Substitutions in a nanobody designed against a DUF424 protein

The target is a DUF424 domain-containing protein from Nitrososphaerota.

Target sequence: MFSARSSVYDGNRMLNICDLRMLGSEVAEGELVMRISESCYGGQRVGEEEAAGLLEGSSIINMAGRECVELSIRLGIGSRDAVRHIDGVPFLLVFKA

Starting nanobody, numbered sequentially along the chain: EVQLVESGGGLVKPGGSLRLSCAASGFTLSDYANFWFRQAPGKEREFVSAINGVGLTLYADSVKGRFTISRDNAKNSLYLQMNSLRAEDTAVYYCVTTQAPSGTGEVYWGQGTLVTVSS

Backbone model:
Amino acid sequence: MFSARSSVYDGNRMLNICDLRMLGSEVAEGELVMRISESCYGGQRVGEEEAAGLLEGSSIINMAGRECVELSIRLGIGSRDAVRHIDGVPFLLVFKA
Amino acid sequence: EVQLVESGGGLVKPGGSLRLSCAASGFTLSDYANFWFRQAPGKEREFVSAINGVGLTLYADSVKGRFTISRDNAKNSLYLQMNSLRAEDTAVYYCVTTQAPSGTGEVYWGQGTLVTVSS
């Protein structure tokens, strides 16, 4: 299960998506402290099939969590080389031209 | 009240540099993904660069290697360092966030700052 928040600009979709279990969690590395917040990632609860459709249909994708990051990689949307881990949580940011 | 205020635009010769700033108030920039977009006369708005809450960055191919996005969390400010500027970089540049504090799901845009690259 995932939490997905979509925004639209000029006919393009921006997607903030995270693993539902990660919503509200906080990660830290050095002085960096970041919350996987409701305000950024809180949205529609979706299963894997719908999440895949959102990933495929979005121009800009901001991801937090193992399940959504791995799904994006399986779909050929995300690249493992671009993943950043903080507190063992993977994050990925993708622009599809 | 949510505000995004861009500054630093101006006239610059090809090959020159500018640094754009965006001061945010009413919300914390690092809680969201932040963007620079631009709009040239007669064109649609186009993605330039992004930074997310953990500091991952993206760039459009047309600016990669020339532009650098950064964020100063203490000043709640977003920056775009633009080097090796070209005539095609002439545009109004916008600071953008995916979420206003109101939680509407809308994309919030600053008013923009004009960059003109001309000999």

Nothing here is measured: all structures and outcomes are computed predictions.

Mutant 1. Q: Is L58F, in the binder's CDR2, predicted to be beneficial, detrimental or neutral? A: Strongly detrimental. In the starting design, our first parent, L58 rests against target strand residues L93, V94 and F95. With phenylalanine, the binder has no reliably modelled position, so its new contacts are unknown. A flat ring may suit this patch less well than branched leucine. L58 stays.

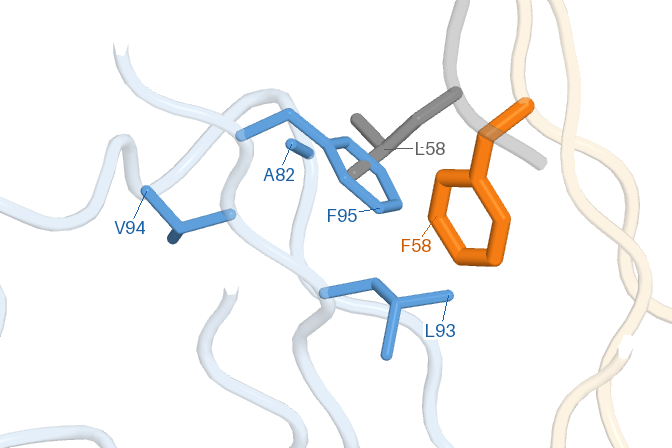
L58F near target A82, L93, V94 and F95, with the old side chain gray, the new one orange and target residues blue. Throughout, dashed lines are the polar contacts of just the one model drawn; the description keeps to bonds found in a majority of the models.

Mutant 2. Q: Is predicted binding weaker or stronger with L56Y, also in CDR2? A: Much weaker. Leucine nestles among target R84, F91, L92 and L93, whereas tyrosine reaches only A82 and L93. Binder A33 gains contact with target N62, but binder N52 loses its hydrogen bond to that residue. The longer, polar-tipped ring seems unable to reproduce leucine's fit, and L56 is kept.

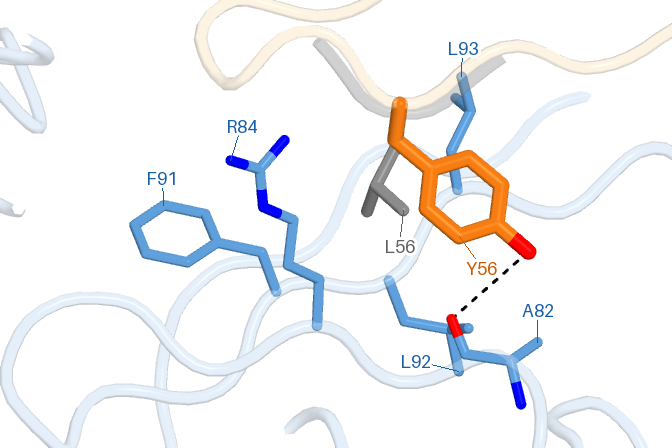
L56Y with target A82, R84, F91, L92 and L93.

Mutant 3. Q: Is binding expected to suffer with F35S, in CDR1? A: Yes, it is expected to decline. F35 lies against the hydrophobic target residues M14 and I60, which serine only grazes. A small, polar side chain probably leaves this greasy surface poorly covered. The parent is unchanged.

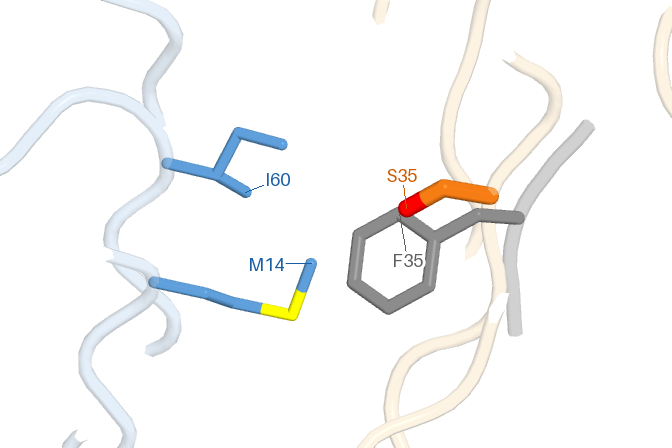
F35S with target M14 and I60.

Mutant 4. Q: Does V54Y, in CDR2, make the modelled binder less effective? A: Yes, far less effective. V54 touches target M34, I86 and F91 and makes a backbone hydrogen bond with R84. The mutant cannot be placed on the target with confidence. Crowding by the large ring is plausible, though there are no dependable contacts to confirm it. The substitution is dropped.

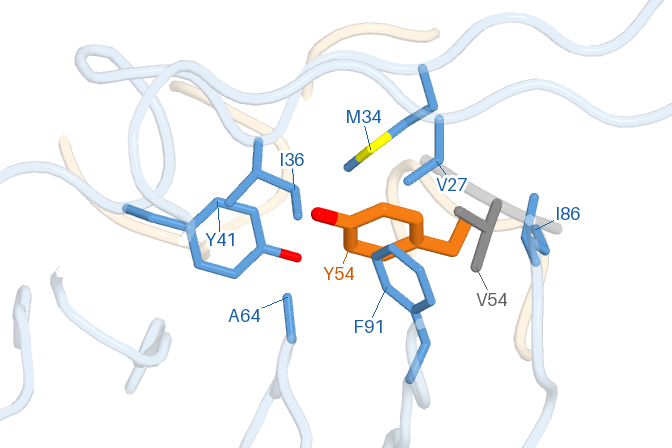
V54Y laid onto the parent's pose, near target M34, I36, Y41, I86 and F91.

Mutant 5. Q: Which label fits the prediction for L56W: beneficial, detrimental or neutral? A: Detrimental, by a wide margin. Leucine's contacts with target R84 and F91 through L93 give way to a complex too uncertain to interpret. Since tyrosine also fares badly, this CDR2 site appears to prefer a compact aliphatic side chain to an aromatic one. Leucine remains.

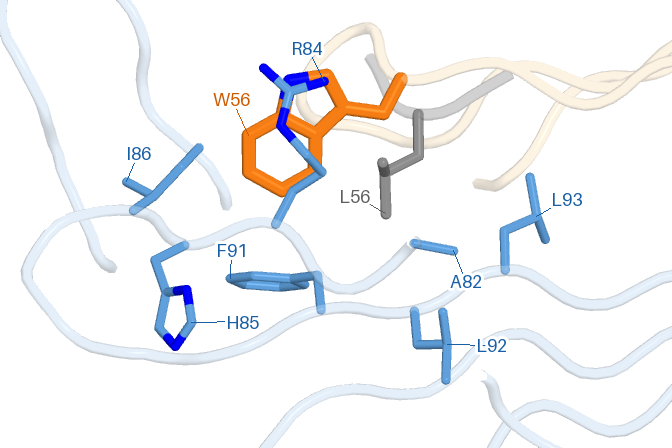
L56W among target A82, R84, H85, I86, F91, L92 and L93.

Mutant 6. Q: Weaker or stronger: the computed binding with V54M? A: Far weaker. Methionine still meets target M34, I86 and F91, but the backbone hydrogen bond with R84 disappears. Binder Y32 also loses touch with target C40, and binder N52 with target L93. Accommodating the longer chain may push neighboring parts of the binder out of place, so matching hydrophobicity is apparently not enough. The parent stands.

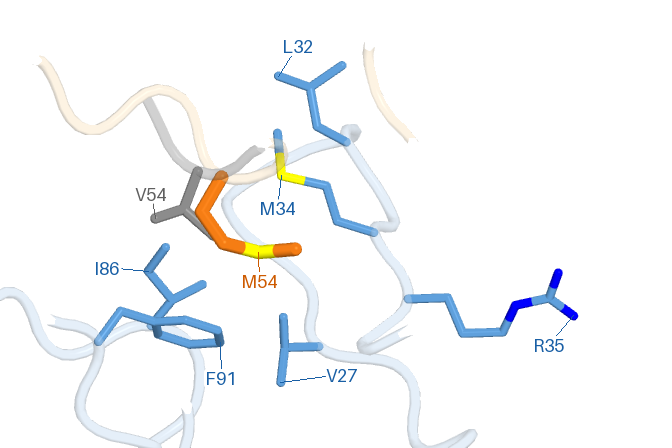
V54M with target V27, L32, M34, R35, I86 and F91.

Mutant 7. Q: Is predicted binding lost with Y32E, in CDR1? A: No, it improves. Tyrosine leans on S39 and C40 in a target helix. Glutamate gives up C40 but stays against S39 and adds a hydrogen bond to it. A carboxylate is a good hydrogen bond acceptor and may suit this polar spot better than a bulky ring. Y32E joins the parent.

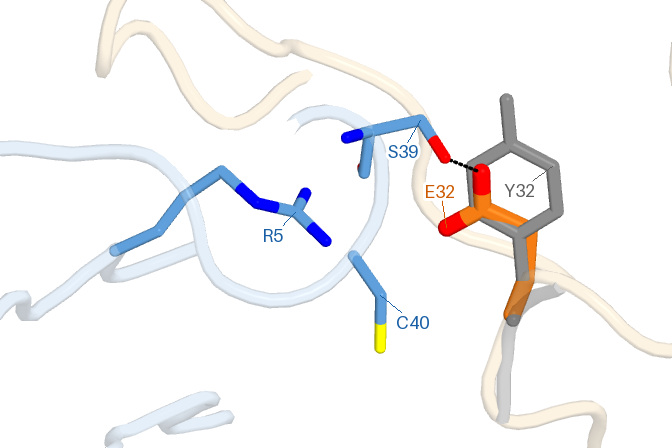
Y32E with target R5, S39 and C40.

Mutant 8. Q: Is A100Y, in CDR3, expected to make the binder less effective? A: No, about equally effective. Alanine skims target R5, S39 and G42. Tyrosine settles against these as well as E38 and G43, and its backbone forms a hydrogen bond with that of S39. The contacts do not explain why this brings no advantage. A100 stays.

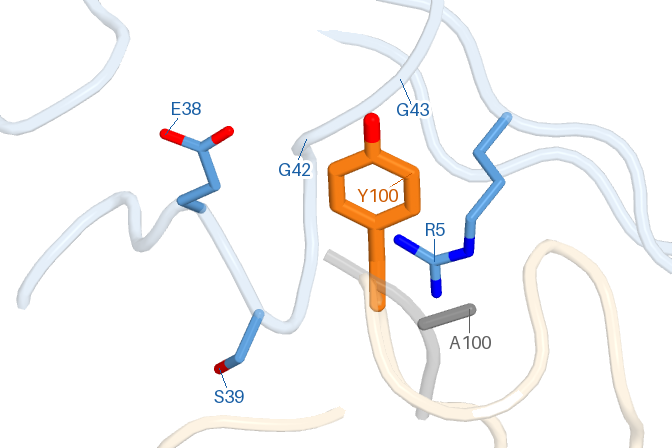
A100Y with target R5, E38, S39, G42 and G43.

Mutant 9. Q: Is the computed effect of V107L, in CDR3, beneficial, detrimental or neutral? A: Beneficial. In the current parent, valine contacts target S7, while leucine spans both S7 and M14, probably helped by its extra carbon. Binder D31 gains a backbone hydrogen bond with target S37, and target D10 gains contact with binder E44 and a backbone hydrogen bond with binder R45. These gains appear to outweigh binder F35 and W109 losing target I60 and Y9, respectively. The parent now carries Y32E and V107L.

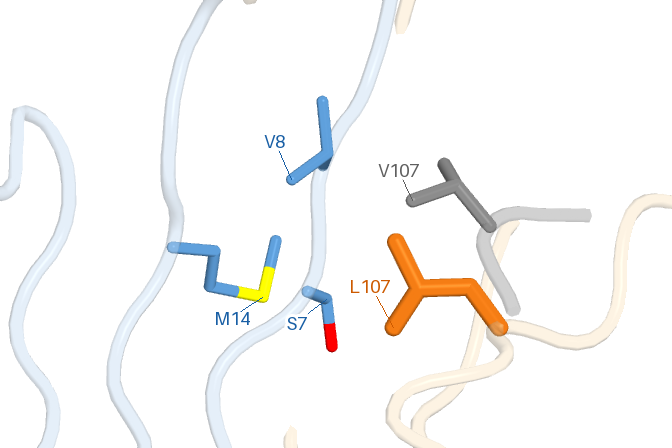
V107L with target S7, V8 and M14.

Mutant 10. Q: Does E32Y, restoring the CDR1 tyrosine, give weaker or stronger predicted binding? A: Much weaker. Tyrosine keeps the hydrogen bond to target S39 and adds contact with C40, while binder F35 and L107 pick up target I60 and Y9. However, binder D31, E44 and T98 lose their respective links to target S37, D10 and C40. Glutamate's advantage may therefore lie in how the surrounding interface settles, beyond the S39 bond alone. E32 is retained.

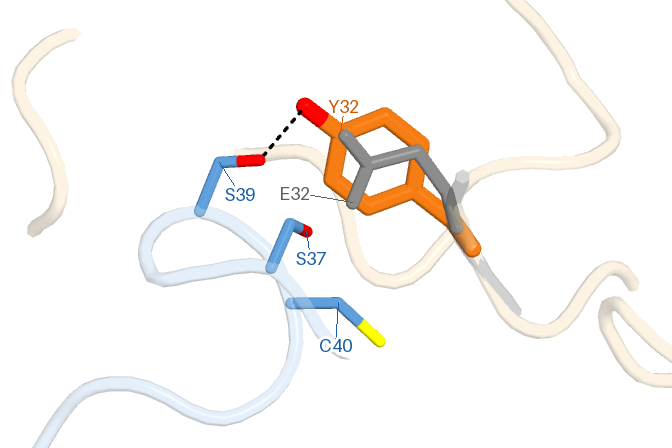
E32Y with target S37, S39 and C40.

Mutant 11. Q: Does modelled binding fall with T98Y, in CDR3? A: Yes, sharply. Threonine touches target C40 and has a backbone hydrogen bond with R5. Tyrosine instead lies across target R5, S7 and N16, and binder Q99 takes up a backbone bond with R5. Binder D31, E44 and S102 lose their links to target S37, D10 and E38, suggesting that the ring fits only at its neighbors' expense. T98 stays.

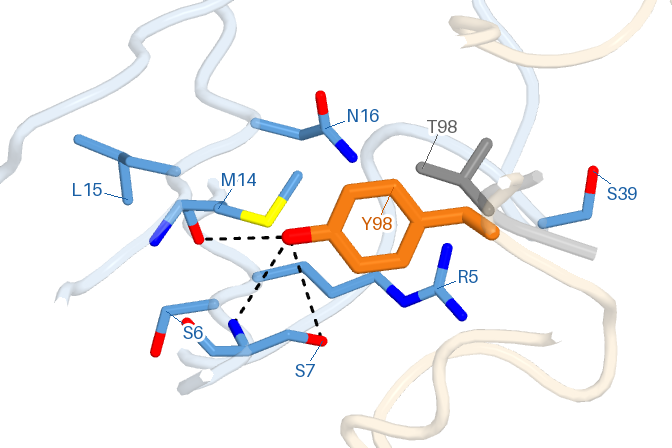
T98Y near target R5, S7, M14, N16 and S39.

Mutant 12. Q: Is the binder predicted to be less effective with A33M, in CDR1? A: Yes, less effective. Alanine sits at the edge of contact with target N16, C40 and N62. Methionine presses on N62 and L93, while the bond between the backbones of binder G103 and target G42 is lost. The added bulk may shift how the binder sits. Alanine is kept.

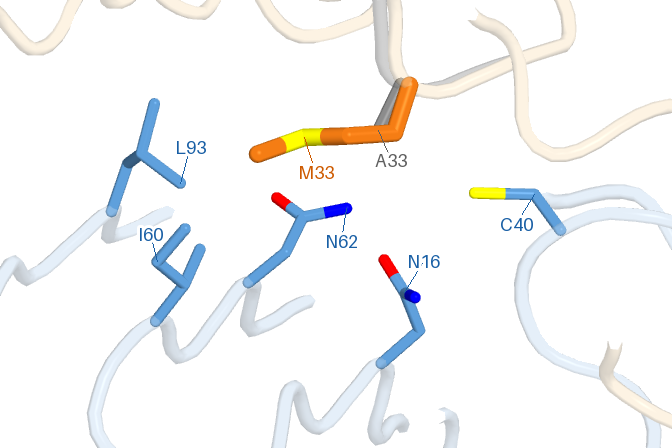
A33M with target N16, C40, I60, N62 and L93.

Mutant 13. Q: Beneficial, detrimental or neutral: what is the prediction for A100D? A: Essentially neutral. Where alanine only brushes target R5 and S39, aspartate lies against R5 and forms a salt bridge. Further along CDR3, S102 and G103 lose their hydrogen bonds to target E38 and G42, which may cancel the gain. The parent keeps A100.

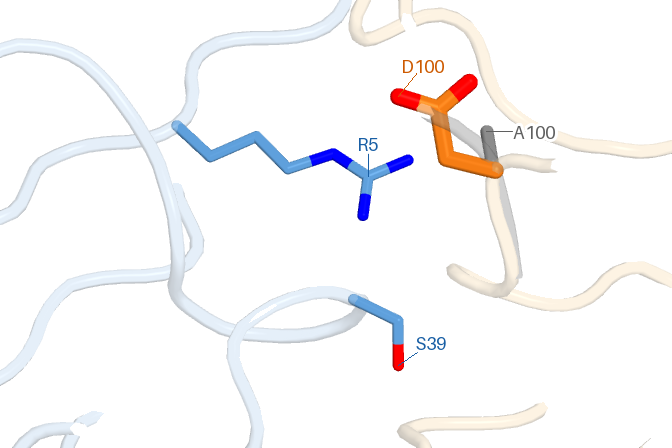
A100D with target R5 and S39.

Mutant 14. Q: Should we expect weaker or stronger binding with V54D? A: Far weaker, by prediction. Valine's contacts with target M34, I86 and F91 are hydrophobic, and the aspartate mutant yields no trustworthy arrangement of the complex. Burying a charge among those residues would probably be costly, because it sheds water without gaining a partner. The substitution is set aside.

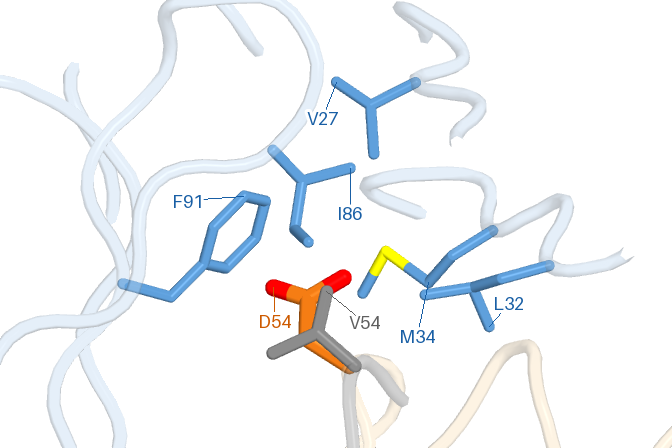
V54D laid onto the parent's pose, with target V27, L32, M34, I86 and F91.

Mutant 15. Q: Is computed binding lost with A50V, in CDR2? A: No, it is roughly preserved. Alanine and valine both make only glancing contact with target L93. There seems to be room for the extra methyl groups but little for them to do. A50 remains.

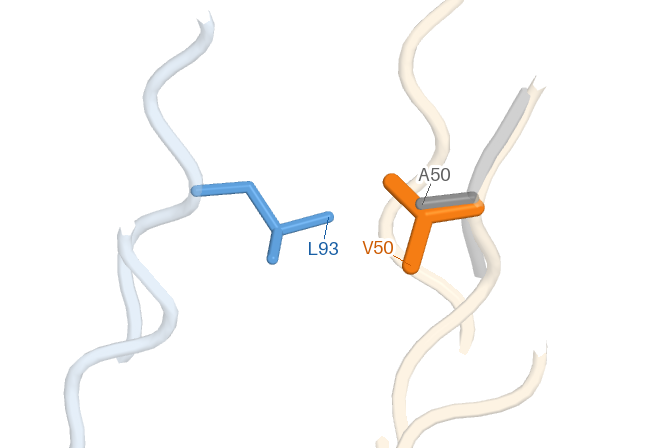
A50V with target L93.

Mutant 16. Q: Does T57K, in CDR2, reduce the binder's predicted effectiveness? A: No, it is about the same. Unlike its neighbors L56 and L58, this residue hardly reaches target L93, whether threonine or lysine, which may explain why a charge is tolerated. Binder S102 trades its hydrogen bond to target E38 for contact with G42. The parent keeps T57.

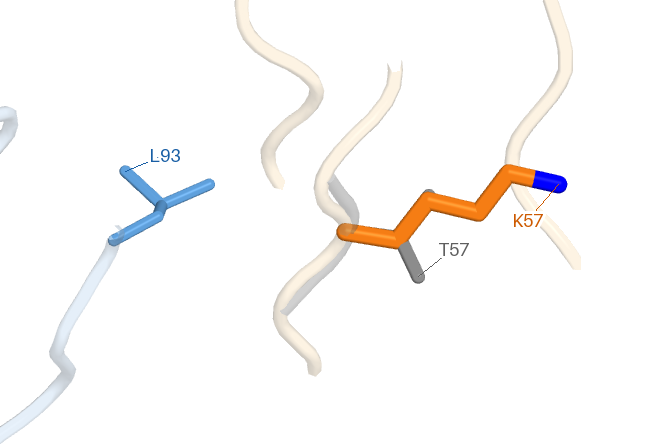
T57K with target L93.

Mutant 17. Q: Is L58W modelled as beneficial, detrimental or neutral? A: Detrimental. Tryptophan holds on to target L93 but loses V94 and F95. Nearby, binder N52 exchanges target N62 and L93 for M34, and binder V54 loses its backbone bond with target R84. New links from binder F37 and E44 to target I60 and N12 apparently do not compensate. Because the smaller phenylalanine also hurts, and by more against its own parent, shape probably matters beyond size. L58 stays.

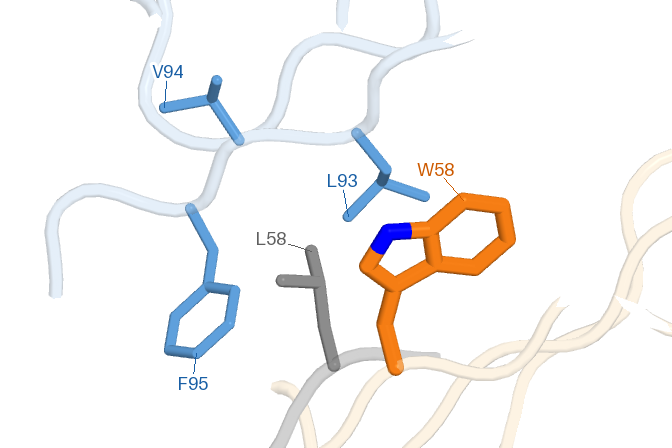
L58W with target L93, V94 and F95.

Mutant 18. Q: Weaker or stronger: the predicted binding with T98W? A: Much weaker. Tryptophan replaces threonine's contact with target C40 and backbone bond with R5 by spreading over R5, S6, S7, M14 and N16. Meanwhile, binder D31, E32 and S102 lose hydrogen bonds to target S37, S39 and E38. As with tyrosine, a large ring seems to disrupt the surrounding polar contacts. Threonine is retained.

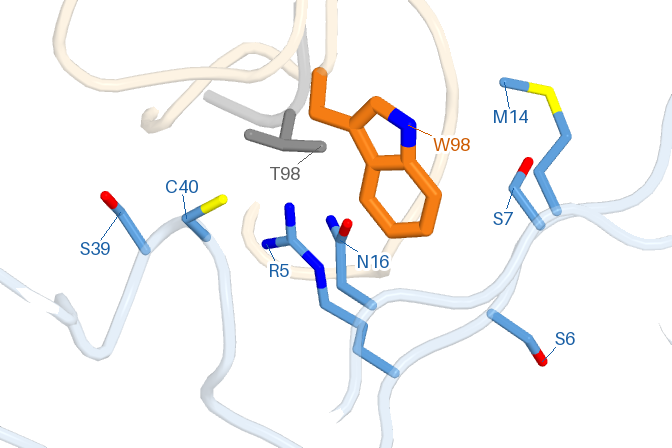
T98W with target R5, S6, S7, M14, N16, S39 and C40.

Mutant 19. Q: Is binding predicted to be lost with V54G? A: No, it is predicted to strengthen. Glycine gives up valine's close contacts and backbone bond, only skirting target L32, M34, R84 and I86. Binder framework residues F37 and A60 gain contact with target I60 and F95, while binder N52 moves from target N62 and L93 to M34. Given the results for tyrosine, methionine and aspartate, this may be a cramped, nonpolar spot where a small, flexible residue lets the binder settle better. V54G is carried forward.

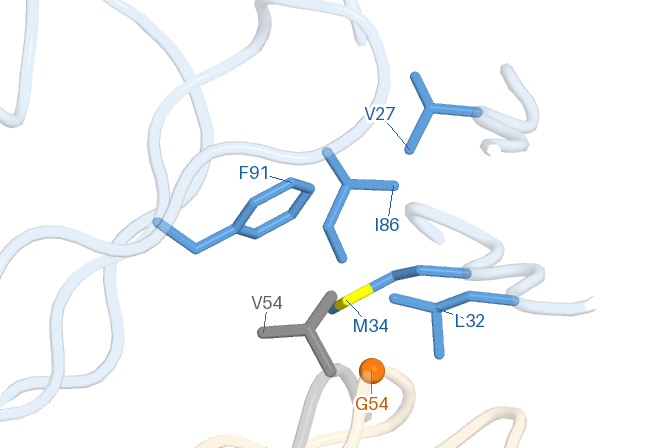
V54G with target V27, L32, M34, I86 and F91.

The best design of the series combines Y32E, V54G and V107L. Its interface is modelled with confidence, and its predicted binding is far better than that of the starting design.

Final sequence: EVQLVESGGGLVKPGGSLRLSCAASGFTLSDEANFWFRQAPGKEREFVSAINGGGLTLYADSVKGRFTISRDNAKNSLYLQMNSLRAEDTAVYYCVTTQAPSGTGELYWGQGTLVTVSS

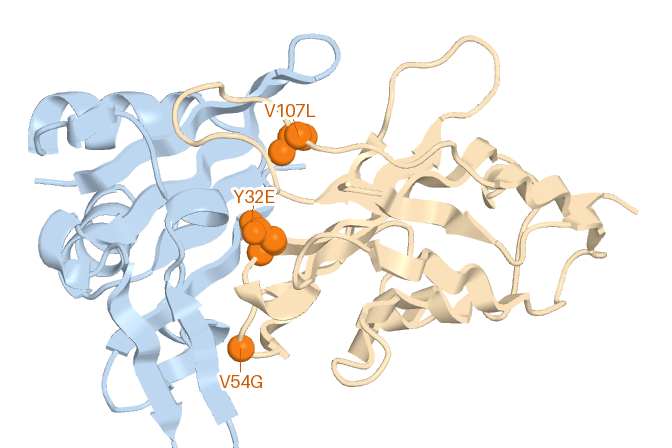
The final complex, with the target pale blue, the binder pale orange and the side chains that differ from the start as orange spheres.

So what does this target want from a binder? The predictions favor hydrophobic cover for its strands: leucines at binder positions 56 and 58 along target F91 through F95, and phenylalanine at 35 and leucine at 107 against target M14. Binder framework residues F37, F47, A60 and W109 extend that cover in the final model, although no mutant tests them.

Around this core, the predictions favor polar partners. Glutamate at binder position 32 bonds to target S39, and a compact threonine at 98 leaves the bonds from binder D31 and S102 to target S37 and E38 intact. The final model also has salt bridges from binder D31 and R45 to target R35 and D10. Small residues are preferred where room seems limited, with glycine at binder position 54 and alanine at 33.

The predictions argue against the aromatic rings tried at binder positions 32, 56, 58 and 98, bulk or negative charge at 54, methionine at 33 and serine at 35. The substitutions tried at 50, 57 and 100 make little difference. A side chain that touches more of the target is not necessarily favored, so each is best judged together with what happens to the rest of the interface.